# Substitutions in a minibinder against an antirepressor C-terminal domain protein

The target is an antirepressor protein C-terminal domain-containing protein from unclassified Candidatus Omnitrophota.

Target sequence: MSVKITFDFVNGQIVVEGAEGNLLKLAEQAKSIAPNLSEIRIITQQKQSKSEIPNSVQATDTRTVSLRDFAKSLNLNNTYERIAAIAYHAIKIQGRASFSVKEMSDWFGLCGFKKPSIMSVAFSDTKRKYGYIDSKARDQWNITTSGENIIIGLLESKK

Starting binder sequence: SLSPEEEEEDKKVMKQIEKYARQLKDLIDEFEKLGKKTPEFIFNQELAYGLLDAIDLYSENPKVLKKNLDMIGFLIEFIRKYLESQ

Predicted structure:
């Protein structure tokens, strides 16, 4: 059964998304937590299906020296490009299968980049607005062909 | 602008939030290890994922996180009790 649950802490809402045929069951499951969340509104709605591709587990990470030199060699002007560059190094140079929100946060520190206030939001924006990264499972992120191309373009402009 | 008292309270909130985020990561690892496919299992797994995502989403807003600390703690315990019954 496909389901996604998100929280809106500002408005006191929990959104439960699922396939149309499962919405009644999902609403019943969501009510099981509602008695303990008296000020939280729970919304159940339909989720649009998408194709999914399985992810692999990552390889050994040797990033500290090469990553910093790689990142400094590029003219990275914003958080989205910095995420893409570090993701490129992790996936394409180090040979990792994926990366996590935590790993990216650590790598920002190693590169001397100021961390975004919320790394998962930066990931979401990078994926949604630019398509540089994506995820096949929660917290299993990868670089896309679009993200690779942007970094290759930056490398070529550095000549 | 933040007073010294507000700044110290925000630090306490973020410290507790980090603790909760770690607990959620452990629960999520257990869900992935067990890998069951029943509707109730998947729902609780997604509840844990959603809660962790929300913590990260609001990590720069300690006041919003503070308003939700009790709910976060309760849901973590709710999810833990579910996993213990599995």
């Amino acid at each position: 059964m496909s389901v996604k649950i998100t929280f809106d802490f500002v408005n006191g809402q929990i959104v439960v998304e699922g396939a149309e045929g499962n919405l009644l069951k999902l609403a019943e499951q969501a009510k099981s937590i509602a008695p303990n969340l008296s000020e939280i509104r729970i919304i159940t709605q339909q989720k649009q299906s998408k194709s999914e591709i399985p992810n692999s587990v990552q390889a050994t990470d040797t990033r500290t020296v090469s990553l910093r030199d790689f990142a400094k060699s590029l003219n990275l002007n914003n958080t989205y490009e910095r995420i893409a560059a570090i993701a490129y190094h992790a996936i394409k140079i180090q040979g990792r299968a994926s990366f996590s929100v935590k790993e990216m946060s650590d790598w920002f520190g190693l590169c001397g980049f100021k961390k975004p206030s919320i790394m998962s939001v930066a990931f979401s924006d990078t994926k949604r607005k630019y398509g540089y990264i994506d995820s096949k499972a929660r917290d299993q992120w990868n670089i896309t062909t679009s993200g690779e191309n942007i970094i290759i373009g930056l490398l070529e402009s550095k000549k | 602008s933040l007073s010294p008292e507000e700044e110290e309270e925000d630090k306490k909130v973020m410290k507790q939030i980090e603790k909760y985020a770690r607990q959620l990561k452990d629960l999520i690892d257990e869900f992935e290890k067990l890998g069951k496919k029943t509707p109730e299992f998947i729902f609780n797994q997604e509840l844990a994922y959603g809660l962790l995502d929300a913590i990260d989403l609001y990590s720069e807003n300690p006041k919003v996180l503070k308003k939700n600390l009790d709910m976060i703690g309760f849901l973590i315990e709710f999810i833990r009790k579910y996993l213990e019954s599995q």

All the structures and effects described here come from computational predictions, evaluated at the binding interface, and none has been measured.

Step 1. We begin with L57K + F74G. In the binder, L57 on helix 2 only grazes target V121, and F74 on helix 3 only grazes target N36. The pair is predicted to be harmless, with no real gain, so the parent sequence stays. K57 finds no steady partner, and G74 remains at the fringe of N36. Both original side chains probably contribute little in this pose.

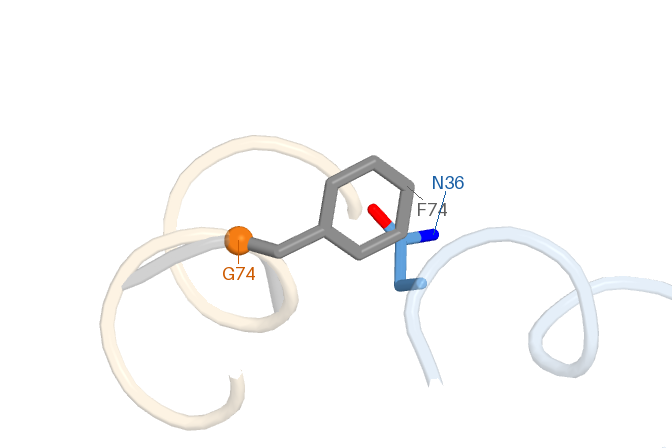
F74G beside target N36, with the old side chain in gray, the new residue in orange and the target in blue. Dashes in these pictures mark polar contacts in a single prediction; the text goes by what most predictions agree on, which may be fewer bonds.

Step 2. Next is D53F + D56K, on helix 2. Binder D53 forms a salt bridge with target R138, and D56 hydrogen-bonds to target S120. The change is predicted to weaken binding, and we discard it. The binder shifts, leaving F53 against target L67 and K56 just brushing target W107, while binder Y58 loses its hydrogen bonds to target D8 and F9. The lost polar contacts may explain the cost, though we cannot divide it between the substitutions.

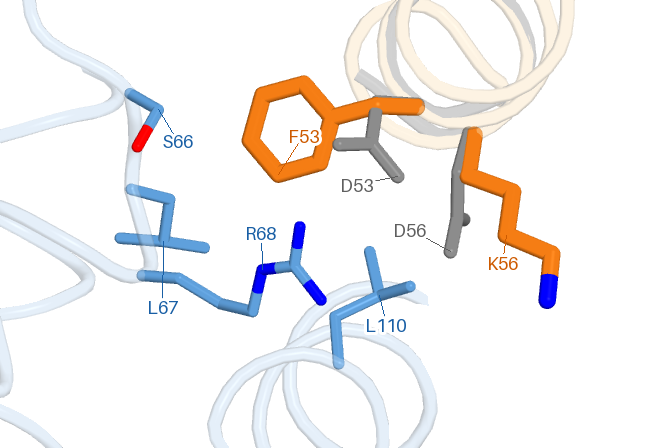
D53F + D56K with target S66, L67, R68 and L110.

Step 3. L57Q returns to the leucine that skims target V121. Predicted binding is about the same, and the parent sequence stands. Q57 makes only glancing contact with target F7. Having tolerated both lysine and glutamine, this position seems not to need a hydrophobic side chain.

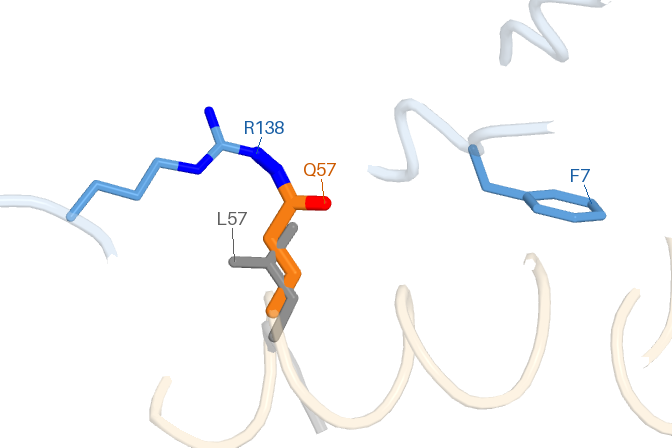
L57Q with target F7 and R138.

Step 4. In E60S + F74H, binder E60 is a loop residue with no steady target contact, and F74 lies at the edge of target N36. Affinity is expected to stay level, so neither substitution is kept. S60 is equally unengaged, and H74 lightly touches target I33. Small gains and losses elsewhere may cancel out.

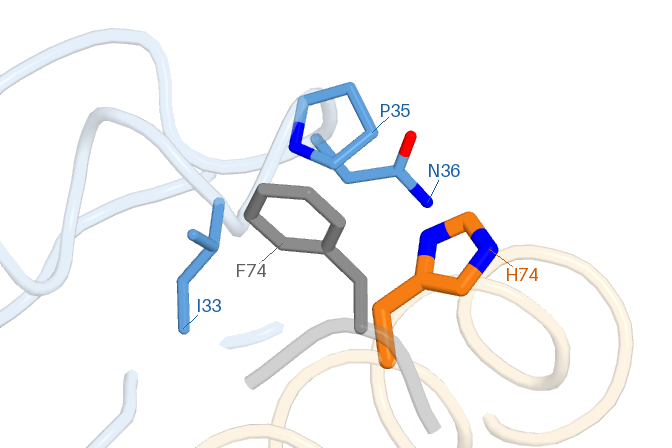
F74H with target I33, P35 and N36.

Step 5. M71K + F78M alters helix 3, where M71 rests against target F7, F9, L37 and I40, and F78 against target I33. The variant is predicted to bind about as well as the parent sequence, which we retain. In a shifted pose, K71 keeps L37 and I40 but leaves the phenylalanines, and M78 still covers I33. Lysine's long hydrocarbon stem may partly stand in for methionine.

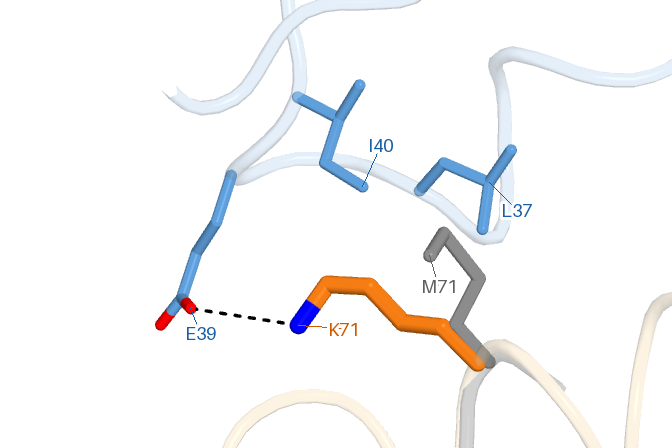
M71K with target L37, E39 and I40.

Step 6. Now consider Y58W + F78W. Binder Y58, at the end of helix 2, lies against target F9 and V10 and hydrogen-bonds to D8 and the F9 backbone. Binder F78 touches target I33. The pair is predicted to be harmful and is dropped. Both tryptophans keep the packing partners, but the hydrogen bonds at position 58 vanish. The pose also moves, taking binder L47 off target I5 and binder L51 off target F7. The larger rings may disturb the fit, though either could be responsible.

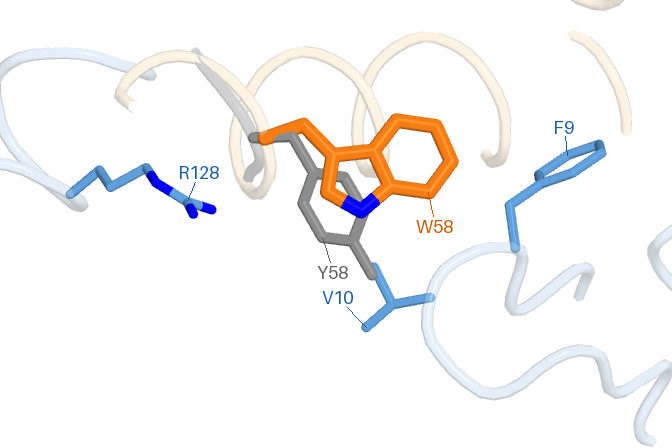
Y58W with target F9, V10 and R128.

Step 7. Y58V changes that same tyrosine alone, at its seat on the target's D8–V10 stretch. This is expected to reduce affinity, so tyrosine stays. Valine touches only F9, giving up V10 and the hydrogen bonds. A short, branched side chain probably cannot cover this loop as tyrosine does.

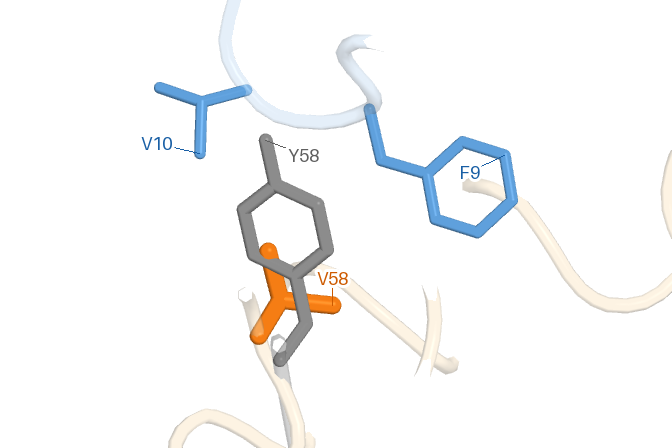
Y58V with target F9 and V10.

Step 8. L47R replaces a helix 2 leucine nestled among target I5 and F7, on a strand, and I33, on a helix. The variant is predicted to bind more weakly and is set aside. R47 still reaches F7 and I33 but loses I5, and binder A54 comes away from F7. The likely problem is a charge placed in a hydrophobic patch with no acidic partner.

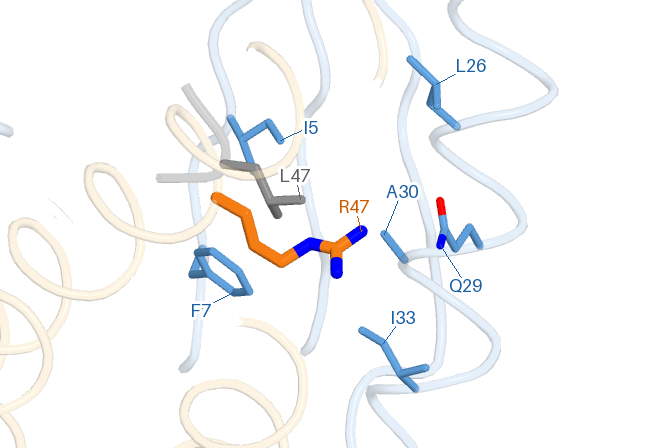
L47R with target I5, F7, L26, Q29, A30 and I33.

Step 9. With Y49T + N68R, we change binder Y49, which leans on target R138, and binder N68, which touches target F9 and hydrogen-bonds to its backbone. Together they are predicted to weaken binding, and the parent sequence remains. T49 has no steady contact, and R68 touches F9 without the hydrogen bond. The binder shifts and loses the Y58 hydrogen bonds too. A looser hold on the F9 loop is plausible, but the missing Y49 ring could matter as well.

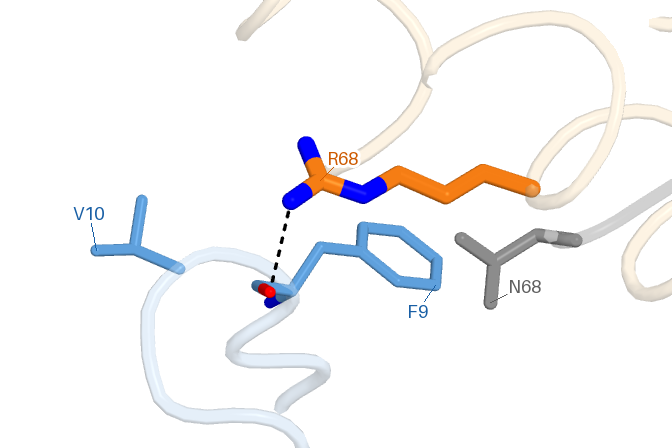
N68R with target F9 and V10.

Step 10. S59A + Y82F takes a hydroxyl from each of two peripheral binder residues. Loop residue S59 grazes target I118, and Y82, on helix 3, has no steady partner. The predicted effect is neutral, and we keep the parent sequence. Neither new residue engages the target. Binder Y58 loses its hydrogen bonds while binder E40 gains a salt bridge with target K25, which suggests that those hydrogen bonds are replaceable.

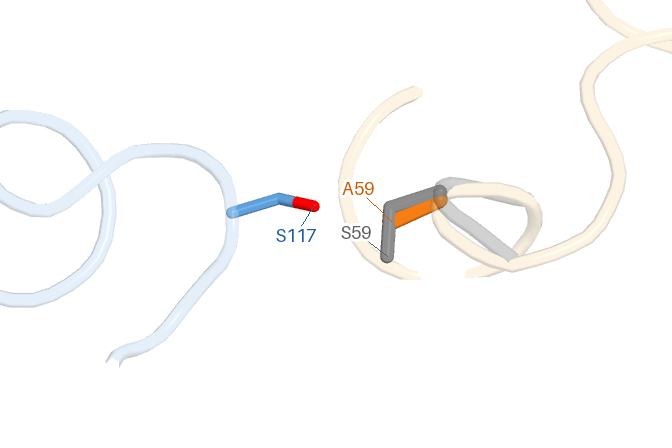
S59A with target S117.

Step 11. In D56Y + L75S, binder D56 is the hydrogen-bond partner of target S120, and L75, on helix 3, contacts target F7 and I33. This pair is predicted to strengthen binding and becomes the new parent sequence. The pose shifts, and Y56 settles against W107 and L110 on a target helix, while S75 keeps only F7. Binder K25 gains a salt bridge with target D106, although it also nears the like charge of K102. Binder Y58 gives up its hydrogen bonds. In this arrangement, binder E46, Y49 and D53 all meet target R68. An aromatic ring plausibly suits the nonpolar W107–L110 surface better than aspartate or lysine, but neither substitution is tested alone, so the credit belongs to the pair.

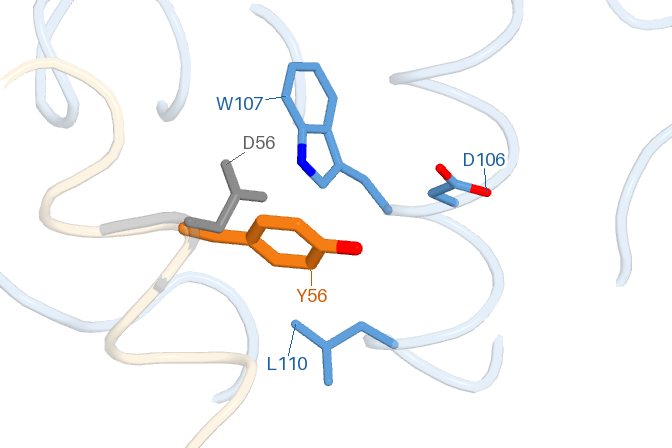
D56Y with target D106, W107 and L110.

Step 12. L52A shortens a helix 2 leucine that now sits against target L110. It is predicted to be very harmful, and we keep leucine. No reliable bound arrangement emerges, so we cannot describe the alanine's contacts. L52 may anchor the binder on L110, support the binder's own fold, or both.

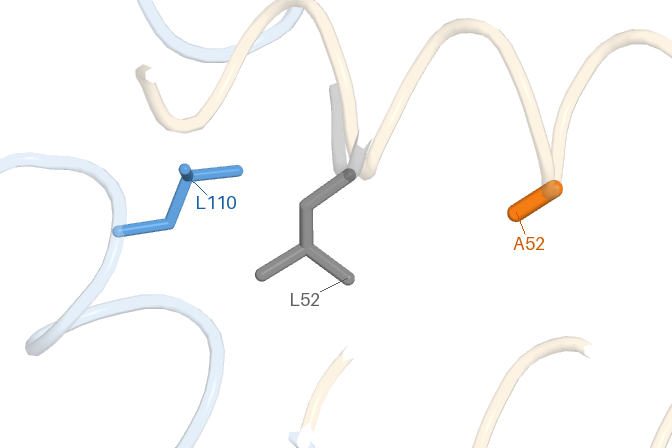
L52A laid onto the parent pose, beside target L110.

Step 13. Next comes E46Q + K67Y. Binder E46 lies along target V3 and I5 and forms a salt bridge with target R68, while K67, on helix 3, only brushes target V10. Affinity is expected to fall sharply, so the parent sequence stays. Q46 preserves the packing but loses the salt bridge, binder Y49 also leaves R68, and Y67 has no steady contact. Glutamine has nearly glutamate's shape, which points to the missing charge, although K67Y may contribute.

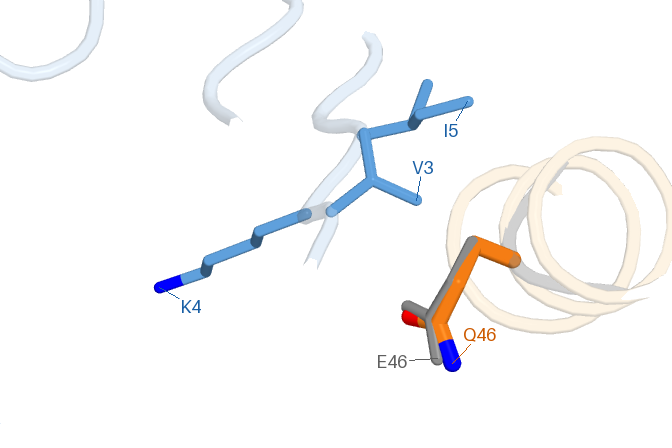
E46Q with target V3, K4 and I5.

Step 14. F43M changes a helix 2 ring that sits between target strand residues I5 and V16 and helix residues L26 and A30. The variant is predicted to bind far more weakly and is discarded. Of those partners, methionine keeps only L26. Farther along the helix, binder L51 loses target F9 and binder A54 loses target F7. A broad, rigid ring apparently fills this hollow in a way that a slender, flexible chain cannot.

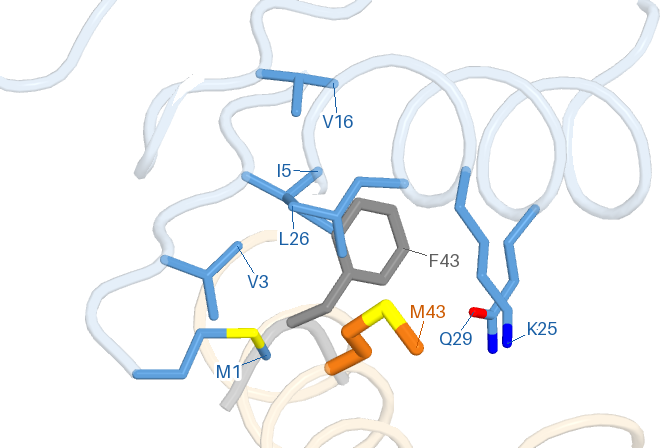
F43M with target M1, V3, I5, V16, K25, L26 and Q29.

Step 15. D53E adds a methylene to a well-connected aspartate. In the current pose, binder D53 hydrogen-bonds to target S66 and to the backbone of L67 and R68, and also touches L110. The substitution is predicted to weaken binding, so aspartate is retained. E53 still touches S66 and L110 and bonds to the L67 backbone, but it loses the hydrogen bonds to S66 and R68. The charge is unchanged, so the longer side chain probably overshoots a site that demands precise geometry.

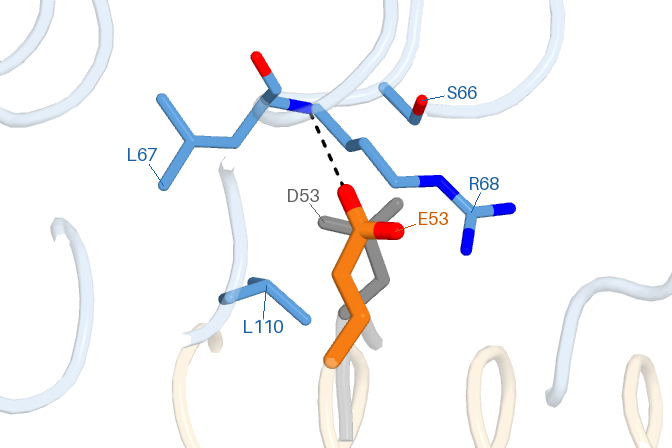
D53E with target S66, L67, R68 and L110.

Step 16. E46T + I72M revisits the glutamate that spans target V3, I5 and R68, along with binder I72, which touches target F9 from helix 3. The pair is expected to reduce affinity greatly, and we drop it. T46 lies against V3, K4 and I5 without a salt bridge, and M72 still meets F9. The pose shifts, and binder K25 loses its bridge to target D106. Both variants that neutralize position 46 fare poorly, which supports a role for its charge, though each carries a second substitution.

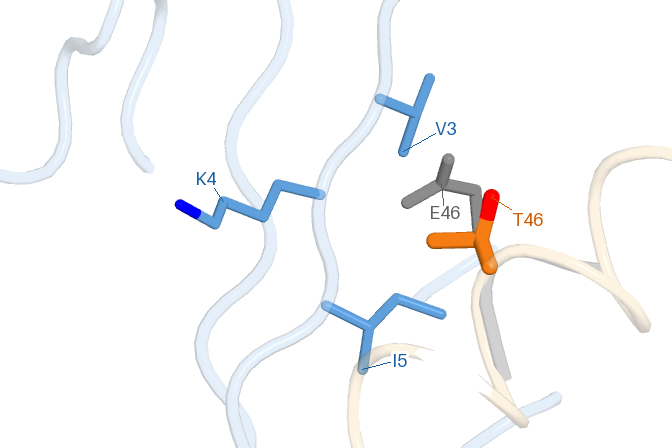
E46T with target V3, K4 and I5.

Step 17. F74W enlarges a helix 3 ring that, in the current pose, rests on target I33 and P35. It is predicted to enhance affinity and joins the parent sequence. W74 lies against target N36 instead, with no other notable change at the interface. The broader ring may cover this edge better, although the contacts alone do not explain the gain. The neutral results with glycine and histidine came from the earlier pose, where this position was scarcely engaged.

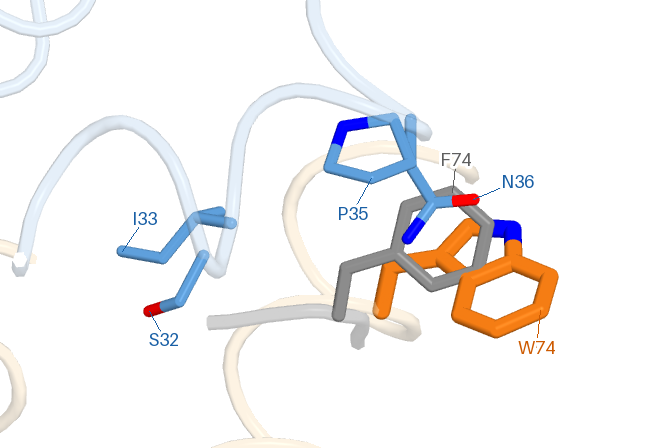
F74W with target S32, I33, P35 and N36.

Step 18. In K25F + L69I, binder K25 on helix 1 forms a salt bridge with target D106 while lying near target K102. Binder L69, on helix 3, has no steady target contact. The pair is predicted to weaken binding severely and is not kept. F25 touches K102 but gives up D106, and I69 remains unengaged. The binder shifts, and its E46 and Y49 leave target R68 for R138. The salt bridge may be worth more than relief from the nearby like charge, though L69I could also alter the binder's internal packing.

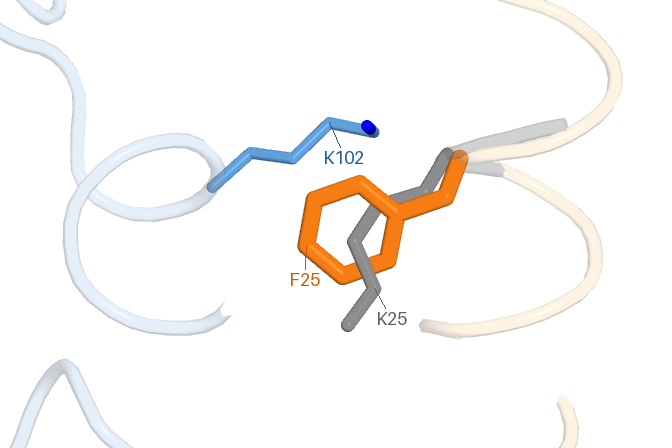
K25F with target K102.

The best design overall is the one from step 17, carrying D56Y + F74W + L75S. It is predicted to bind far more tightly than the starting binder, and its interface is modelled with confidence.

Final binder sequence: SLSPEEEEEDKKVMKQIEKYARQLKDLIDEFEKLGKKTPEFIFNQELAYGLLDAIYLYSENPKVLKKNLDMIGWSIEFIRKYLESQ

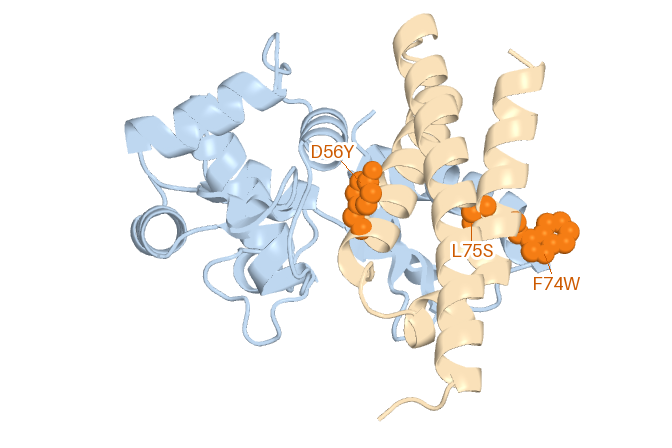
The whole final complex, with the target in pale blue, the binder in pale orange and the side chains that differ from the start as orange spheres.

So what does this target want from a binder? The predictions favor hydrophobic coverage of its I5, F7 and F9 surface and the neighboring helix. On the binder, that means an aromatic ring at position 43, a nonpolar side chain such as leucine at 47, and tyrosine at 58, whose packing on target F9 and V10 persists even without its hydrogen bonds. Binder L51, A54, N68, M71 and I72 also gather around target F9. At the edge, tryptophan at 74 is favored beside target N36.

On the target's W107–L110 patch, the predictions favor binder L52 and Y56, the latter tested only together with S75. They also favor well-placed charges, most clearly a short aspartate at 53 against target S66–R68. Paired substitutions suggest keeping glutamate at 46 for target R68 and lysine at 25 for target D106.

The changes to avoid, according to these predictions, are shrinking binder L52 or Y58, removing the ring at 43, putting a charge at 47, lengthening D53 and, with less certainty, neutralizing E46 or K25. Binder positions 57, 59, 60 and 82 look tolerant in the starting pose, but 57, 59 and 60 contact the target in the final one, so that freedom may not carry over.